Nanobody variants against deoxynucleoside monophosphate kinase

A valine on one helix of the target, deoxynucleoside monophosphate kinase, stood out in the site: the starting nanobody surrounded it with framework residues and all its binding loops (CDRs). An aspartate lay a turn away, and the CDR3 loop extended into an arginine-rich region. All structures and binding outcomes described here were computed, and none was measured.

Target sequence: MSDRLIIGLAGYARSGKNEAAEALVQYGWRQAAFADKLKDFLYALDPLIPGHWGAGNLRLRKLVDSAGWDYAKVTYPEVRALLQRAGTEAGRKVLGENVWVDALFREHADAPALVITDVRFPNEARAVSEQGGVLIRVERPGTGPARDRAGRVHESEVALDGWAYDHTLVNDGSVRDLHLKLYGVADLVQLSQV

Starting nanobody: EVQLVESGGGVVQPGGSLRLSCAASGSFFRGNVLAWYRQAPGKQRELVALISSDGDIHSADSVKGRFTISRVNAKDTVYLQMNSLRPEDTALYYCYMDTDDDFDDFQYWGQGTLVTVSS

Folding the sequences together gives this model.
């Protein structure tokens, strides 16, 4: 059995999970997200993206290579729609709820220490635990579940409410305070390995 | 619950400068995508400038060299410095934040601040 260290981070979209993960990356942990494999899938598919007024259509790879995923997602509505459709409607519903989970763990099978930043569903939380990992909730006081433009809360924001997390970190101070709290938990995780 | 509040708009002569500010309440700006959009009368809303989650900056061709987006994470504030303003820059300017959720649509918009460039 591998003596890998695995930490899964959960919490609302605005809780500071990626910021917490940077503490571990500075310690040599590999950061990954289930969404990384979805992005890789769409990049390989290289679909045609409708252009804006007066511009022609373009290929997803060229857009992402020239401007990055954030720009592409924010500025081209079809990119956001493809991520949502491929992630859920095609991926999870057609290929199985663990399609992105299995892809992530396959890619990072050799990582001695892995932090996953986007644990949002029960199957993902179970997968972290089944790999011998630790599930940590990051909470920021005064934040609730994120809402879409219609004011609706997506299932991914609340699917792990009430989950039996191994630890909860309260992000109520500085970035340094958050990092120190996460270092403390990571030390406990390492000590639990004999 | 997330509120984005713009300020700094106003009336300015061609060639003048303005600095727009956007502050967040109920949110943490670091690690998110931040942008400024604008909408002129009779036109569609367009991106002006964007800071990606990793800090890369993108600007529309029409404003390159004149407008600069920046952020101060300690204040949860994003700025748009607008120099060499032209009448065609007249628009309602919106602050935008995307929580970088690749599976969901978590977009937040401010109410807008009006910039008028006229003699």

Numbering is sequential along each chain, rather than by an antibody scheme, making those target residues Val74 and Asp70. Every mutation was in the binder, and each variant was built on and compared with the incumbent, the best design so far.

1. G31N in CDR1 and F103L in CDR3 left predicted binding about the same, so the starting design remained the incumbent. Where glycine had made no steady contact, Asn31 touched target Asn18 and hydrogen-bonded to Glu19 and Glu22. The smaller Leu103 kept the phenylalanine's contacts with target Leu38 and Arg120 but lost Ala35 and Gly87. Gain and loss may have cancelled.

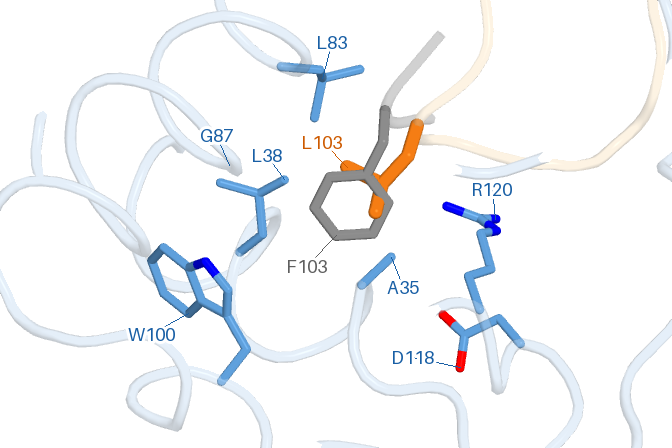
F103L among target Ala35, Leu38, Gly87 and Arg120, with the old side chain gray, the new one orange and target residues blue. Dashes in these pictures mark polar contacts in a single prediction; the discussion ignores those that don't recur across predictions.

2. G31N and F103L, joined by T99L in CDR3, were expected to enhance affinity, and all three were carried forward. Thr99 had touched only target Arg14, whereas leucine also reached Ala13. Binder Asn31 hydrogen-bonded to the target's Glu19 backbone, and the backbone of Leu103 to target Gln84. Only T99L distinguished this variant from the first, suggesting that a larger nonpolar side chain at 99 helped in this background.

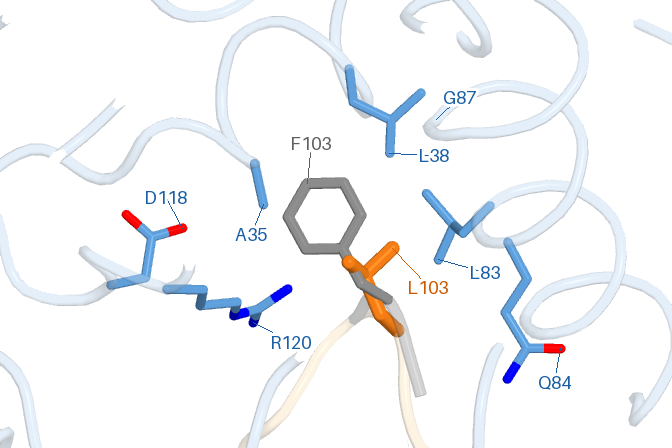
F103L beside target Leu38, Leu83, Gln84 and Arg120.

3. With D100N in CDR3, predicted binding was stronger, and the variant became the incumbent. Asp100 had sat close to the like charge of target Asp70. Asparagine, similar in size but neutral and able to donate hydrogen bonds, bonded to both Asp70 and Lys73 of the target, probably turning a repulsion into an attraction. In CDR1, binder Ser27 also gained a hydrogen bond to target Arg140, and Phe29 settled against target Ser15 and Gly16.

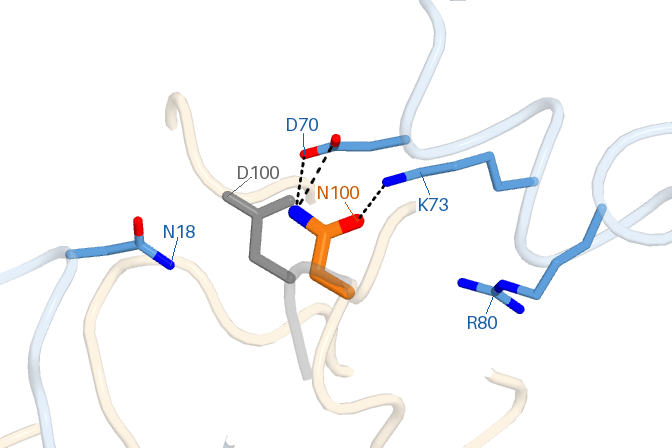
D100N with target Asn18, Asp70, Lys73 and Arg80.

4. The CDR3 mutations L99V, D101L and L103G made predicted binding far weaker and were dropped. Val99 only grazed target Ala13 and Arg14, Leu101 gave up the salt bridge to target Arg120, and Gly103 lost the leucine's hold on target Leu83, Gln84 and Arg120. The nanobody also shifted position. Losing charge pairing and packing together plausibly unseated the loop, though no single mutation could be blamed.

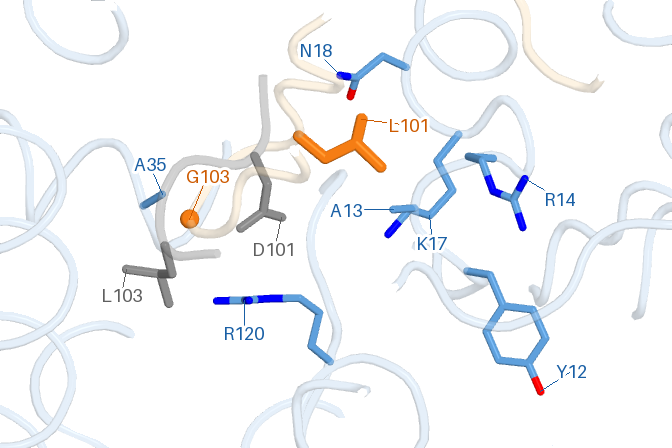
D101L and L103G near target Ala13, Arg14 and Arg120.

5. N31H in CDR1, with D104V and F106Y in CDR3, brought little change in expected affinity, and the incumbent stayed. His31 added hydrogen bonds to target Asn18 and Glu19. Val104 still touched target His154 but lost the bond to Ser156, while Tyr106 traded target His154 for Asp148. These changes may have offset one another.

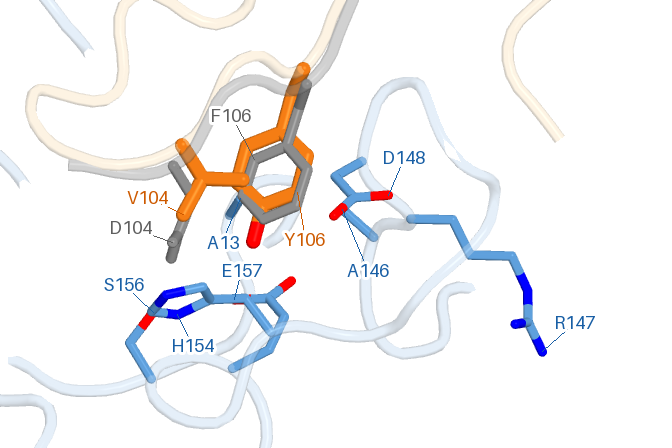
F106Y and D104V among target Ala146, Asp148, His154 and Ser156.

6. D54R in CDR2, plus D104T and Q107E in CDR3, left modelled affinity level and were not kept. Either residue at 54 only brushed target Asp70. Thr104 exchanged target His154 and Ser156 for contact with Asp148 and a backbone hydrogen bond to Arg80. Glu107 turned a marginal contact with target Arg149 into a salt bridge, without net benefit in this combination.

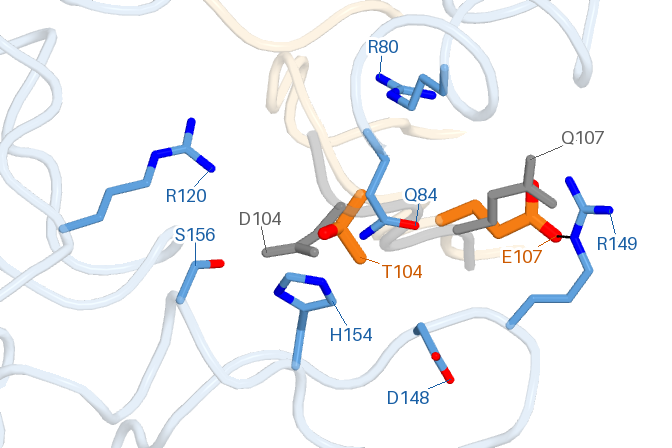
D104T and Q107E near target Arg80, Asp148, Arg149 and Ser156.

7. After H58N in CDR2, predicted binding was essentially unchanged, and histidine was retained. Asparagine still rested against target Tyr71 but lost the packing and hydrogen bond with Ala67, which therefore seemed to contribute little.

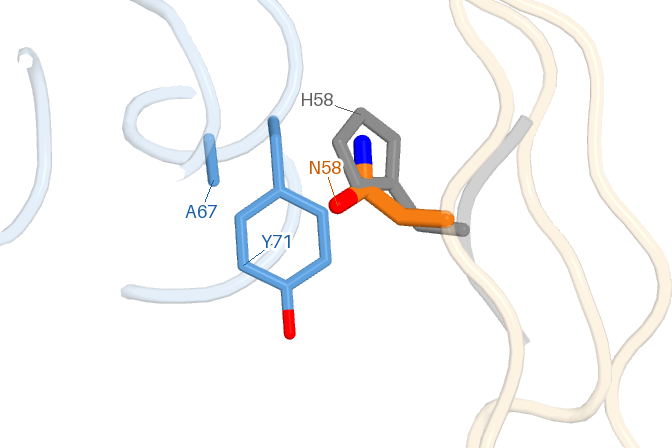
H58N beside target Ala67 and Tyr71.

8. S52G in CDR2 and L103K in CDR3 were expected to reduce affinity and were discarded. Glycine lost most of the serine's contact with target Asp70. Lys103 kept its backbone hydrogen bond to target Gln84 but not the leucine's packing against Leu83 and Arg120. A positive side chain may suit that arginine's neighbourhood poorly, although either mutation could have been responsible.

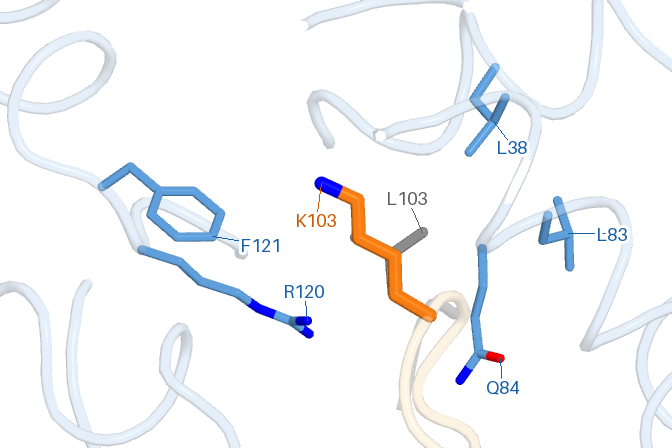
L103K among target Leu38, Leu83, Gln84 and Arg120.

9. D104H and D105K in CDR3 strengthened predicted binding, and both entered the incumbent. His104 preserved the contacts with target His154 and Ser156 and added hydrogen bonds to Gln84 and, through its backbone, Arg80. Lys105 forfeited a salt bridge to target Arg80, lying against it despite their like charges, and bonded to the backbone of target Val74. The new hydrogen bonds may have outweighed the electrostatic cost, but neither mutation was tested alone.

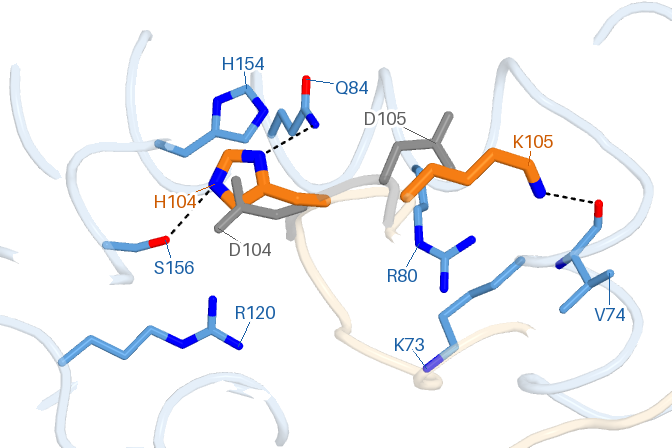
D104H and D105K with target Val74, Arg80, Gln84, His154 and Ser156.

10. S52R in CDR2 was expected to reduce affinity greatly, so serine stayed. Arginine added a salt bridge to target Asp70, yet binder Val33 lost its contact with that aspartate and binder Ser53 lost its backbone hydrogen bond to it. The long side chain probably disturbed a close fit that mattered more than the charge pair.

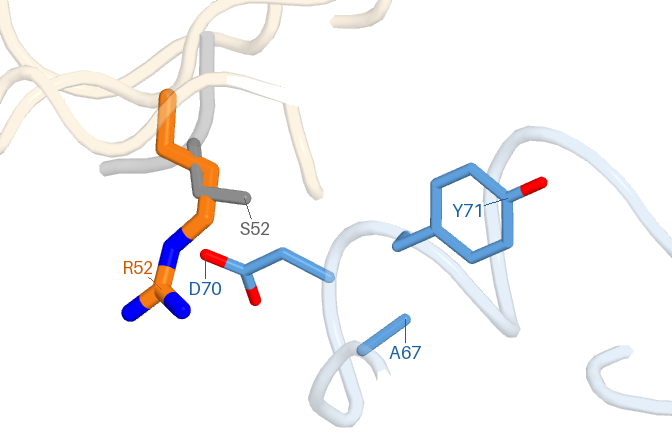
S52R beside target Ala67, Asp70 and Tyr71.

11. Y108F, at the end of CDR3, made no appreciable difference to predicted binding and was not adopted. Both rings merely skimmed target Arg14, so the hydroxyl appeared dispensable.

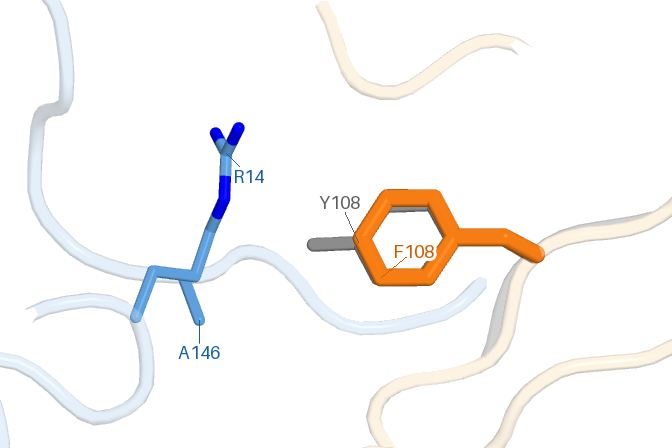
Y108F near target Arg14 and Ala146.

12. With R30Y in CDR1 and S53G in CDR2, computed affinity held steady, and the incumbent stood. Tyr30 lay against target Glu19 and Val175, replacing the arginine's salt bridge to Glu22. Gly53 lost the side-chain hydrogen bond to target Asp70 but kept the backbone one, which may be the more important.

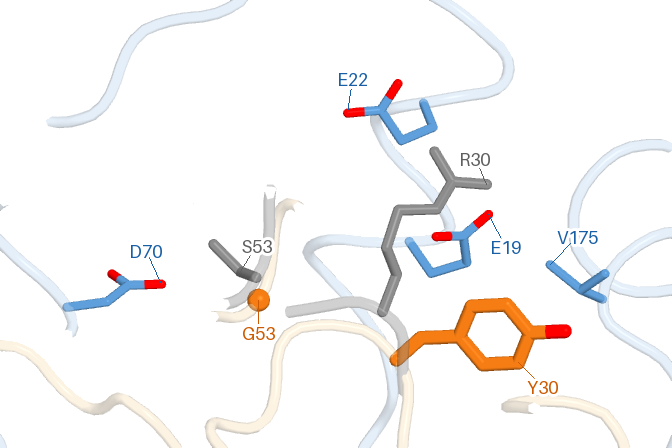
R30Y and S53G with target Glu19, Glu22, Asp70 and Val175.

13. V33Q in CDR1 gave far weaker predicted binding and was rejected. Like valine, glutamine touched target Asp70 and Val74, and it even hydrogen-bonded to the aspartate. However, binder Ser52 lost its contact there and Ser53 its backbone bond, suggesting that the longer side chain displaced its neighbours.

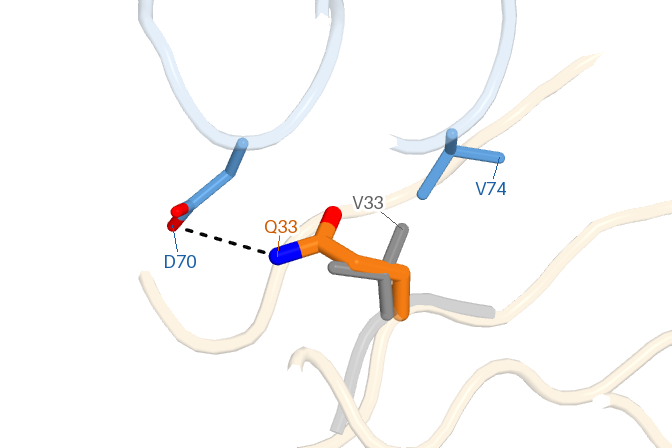
V33Q against target Asp70 and Val74.

14. V33K, at the same position, was also expected to reduce affinity sharply, and valine remained. Lysine kept contact with target Asp70 and Val74 but brought a positive charge near Lys73 and Arg80, and other CDR1 contacts rearranged. Repulsion may have contributed, but since neutral glutamine also fared badly, excess length or polarity was the likelier common cause.

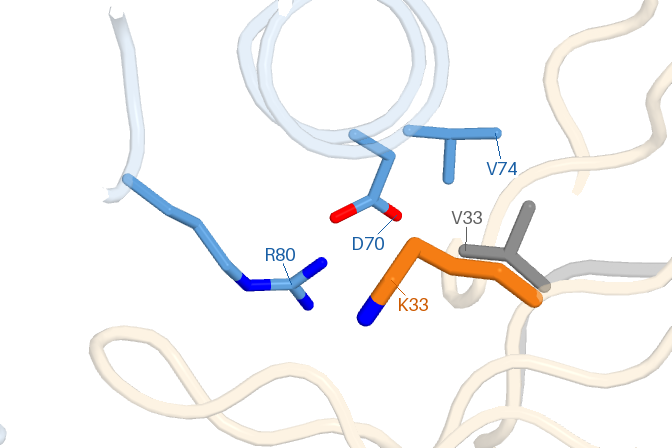
V33K with target Asp70, Val74 and Arg80.

15. F106Y alone, in CDR3, left predicted binding much as it was and was not retained. Tyrosine kept the ring's contacts with target Ala13, Ala146, Arg147, Asp148 and His154 but not Glu157, and binder His104 lost its bond to target Ser156. This surface apparently accepted either aromatic residue.

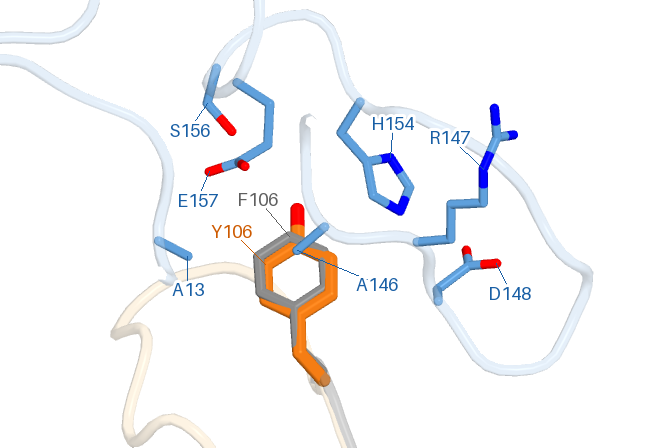
F106Y among target Ala13, Ala146, Arg147, His154 and Glu157.

16. For R30T in CDR1 with N100Q and F106P in CDR3, predicted binding was far weaker, and the incumbent was kept. Thr30 hydrogen-bonded to target Glu19 but lost the Glu22 salt bridge. Gln100 bonded to target Asn18 instead of Asp70 and Lys73, and Pro106 retained only target Ala146 from the phenylalanine's broad footprint. Any of these losses could have contributed.

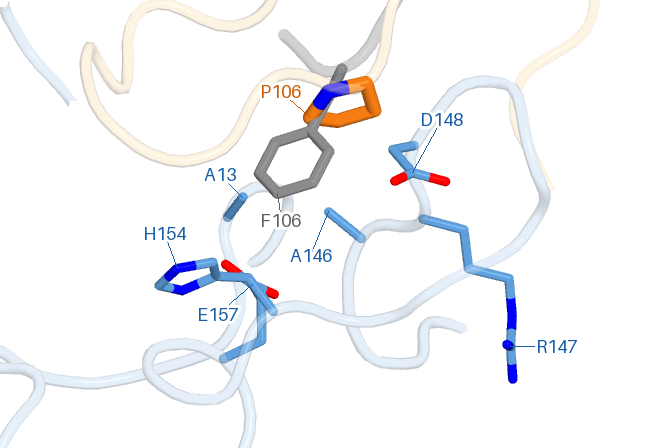
F106P near target Ala13, Ala146, Arg147 and His154.

The best design overall was variant 9, which carried G31N, T99L, D100N, F103L, D104H and D105K. Its predicted binding was far stronger than that of the starting nanobody, and its interface was modelled with confidence.

Final nanobody: EVQLVESGGGVVQPGGSLRLSCAASGSFFRNNVLAWYRQAPGKQRELVALISSDGDIHSADSVKGRFTISRVNAKDTVYLQMNSLRPEDTALYYCYMDLNDDLHKFQYWGQGTLVTVSS

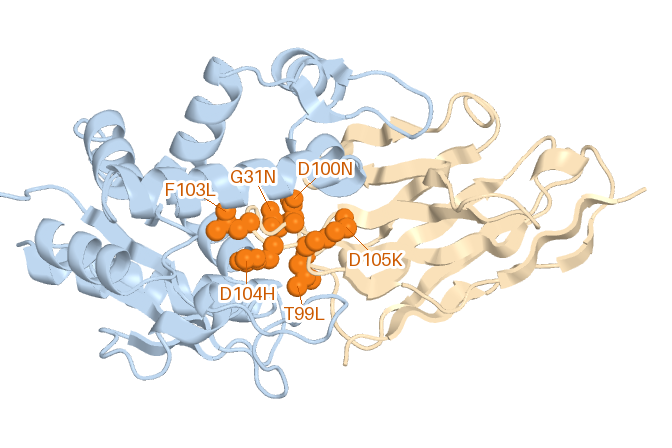
The whole final complex, with the target pale blue, the binder pale orange and side chains that differ from the start as orange spheres.

The predictions favored a close fit around target Asp70 and Val74: compact, nonpolar Val33 on the binder, small Ser52, an intact backbone hydrogen bond from position 53, and neutral Asn100 in place of an acid. Elsewhere in CDR3 they favored leucine at 99 and the pair His104 and Lys105. Less certainly, because mutations came in groups, they supported Asp101 facing target Arg120, a sizeable hydrophobic residue at 103 and an aromatic ring at 106. Binder positions 54, 58, 107 and 108 tolerated the changes tried. The predictions disfavored long polar side chains at 33, arginine at 52, and stripping CDR3 of its packing and charge pairing together. Near target Asp70, a new salt bridge or hydrogen bond was not expected to help when neighbouring contacts were lost with it.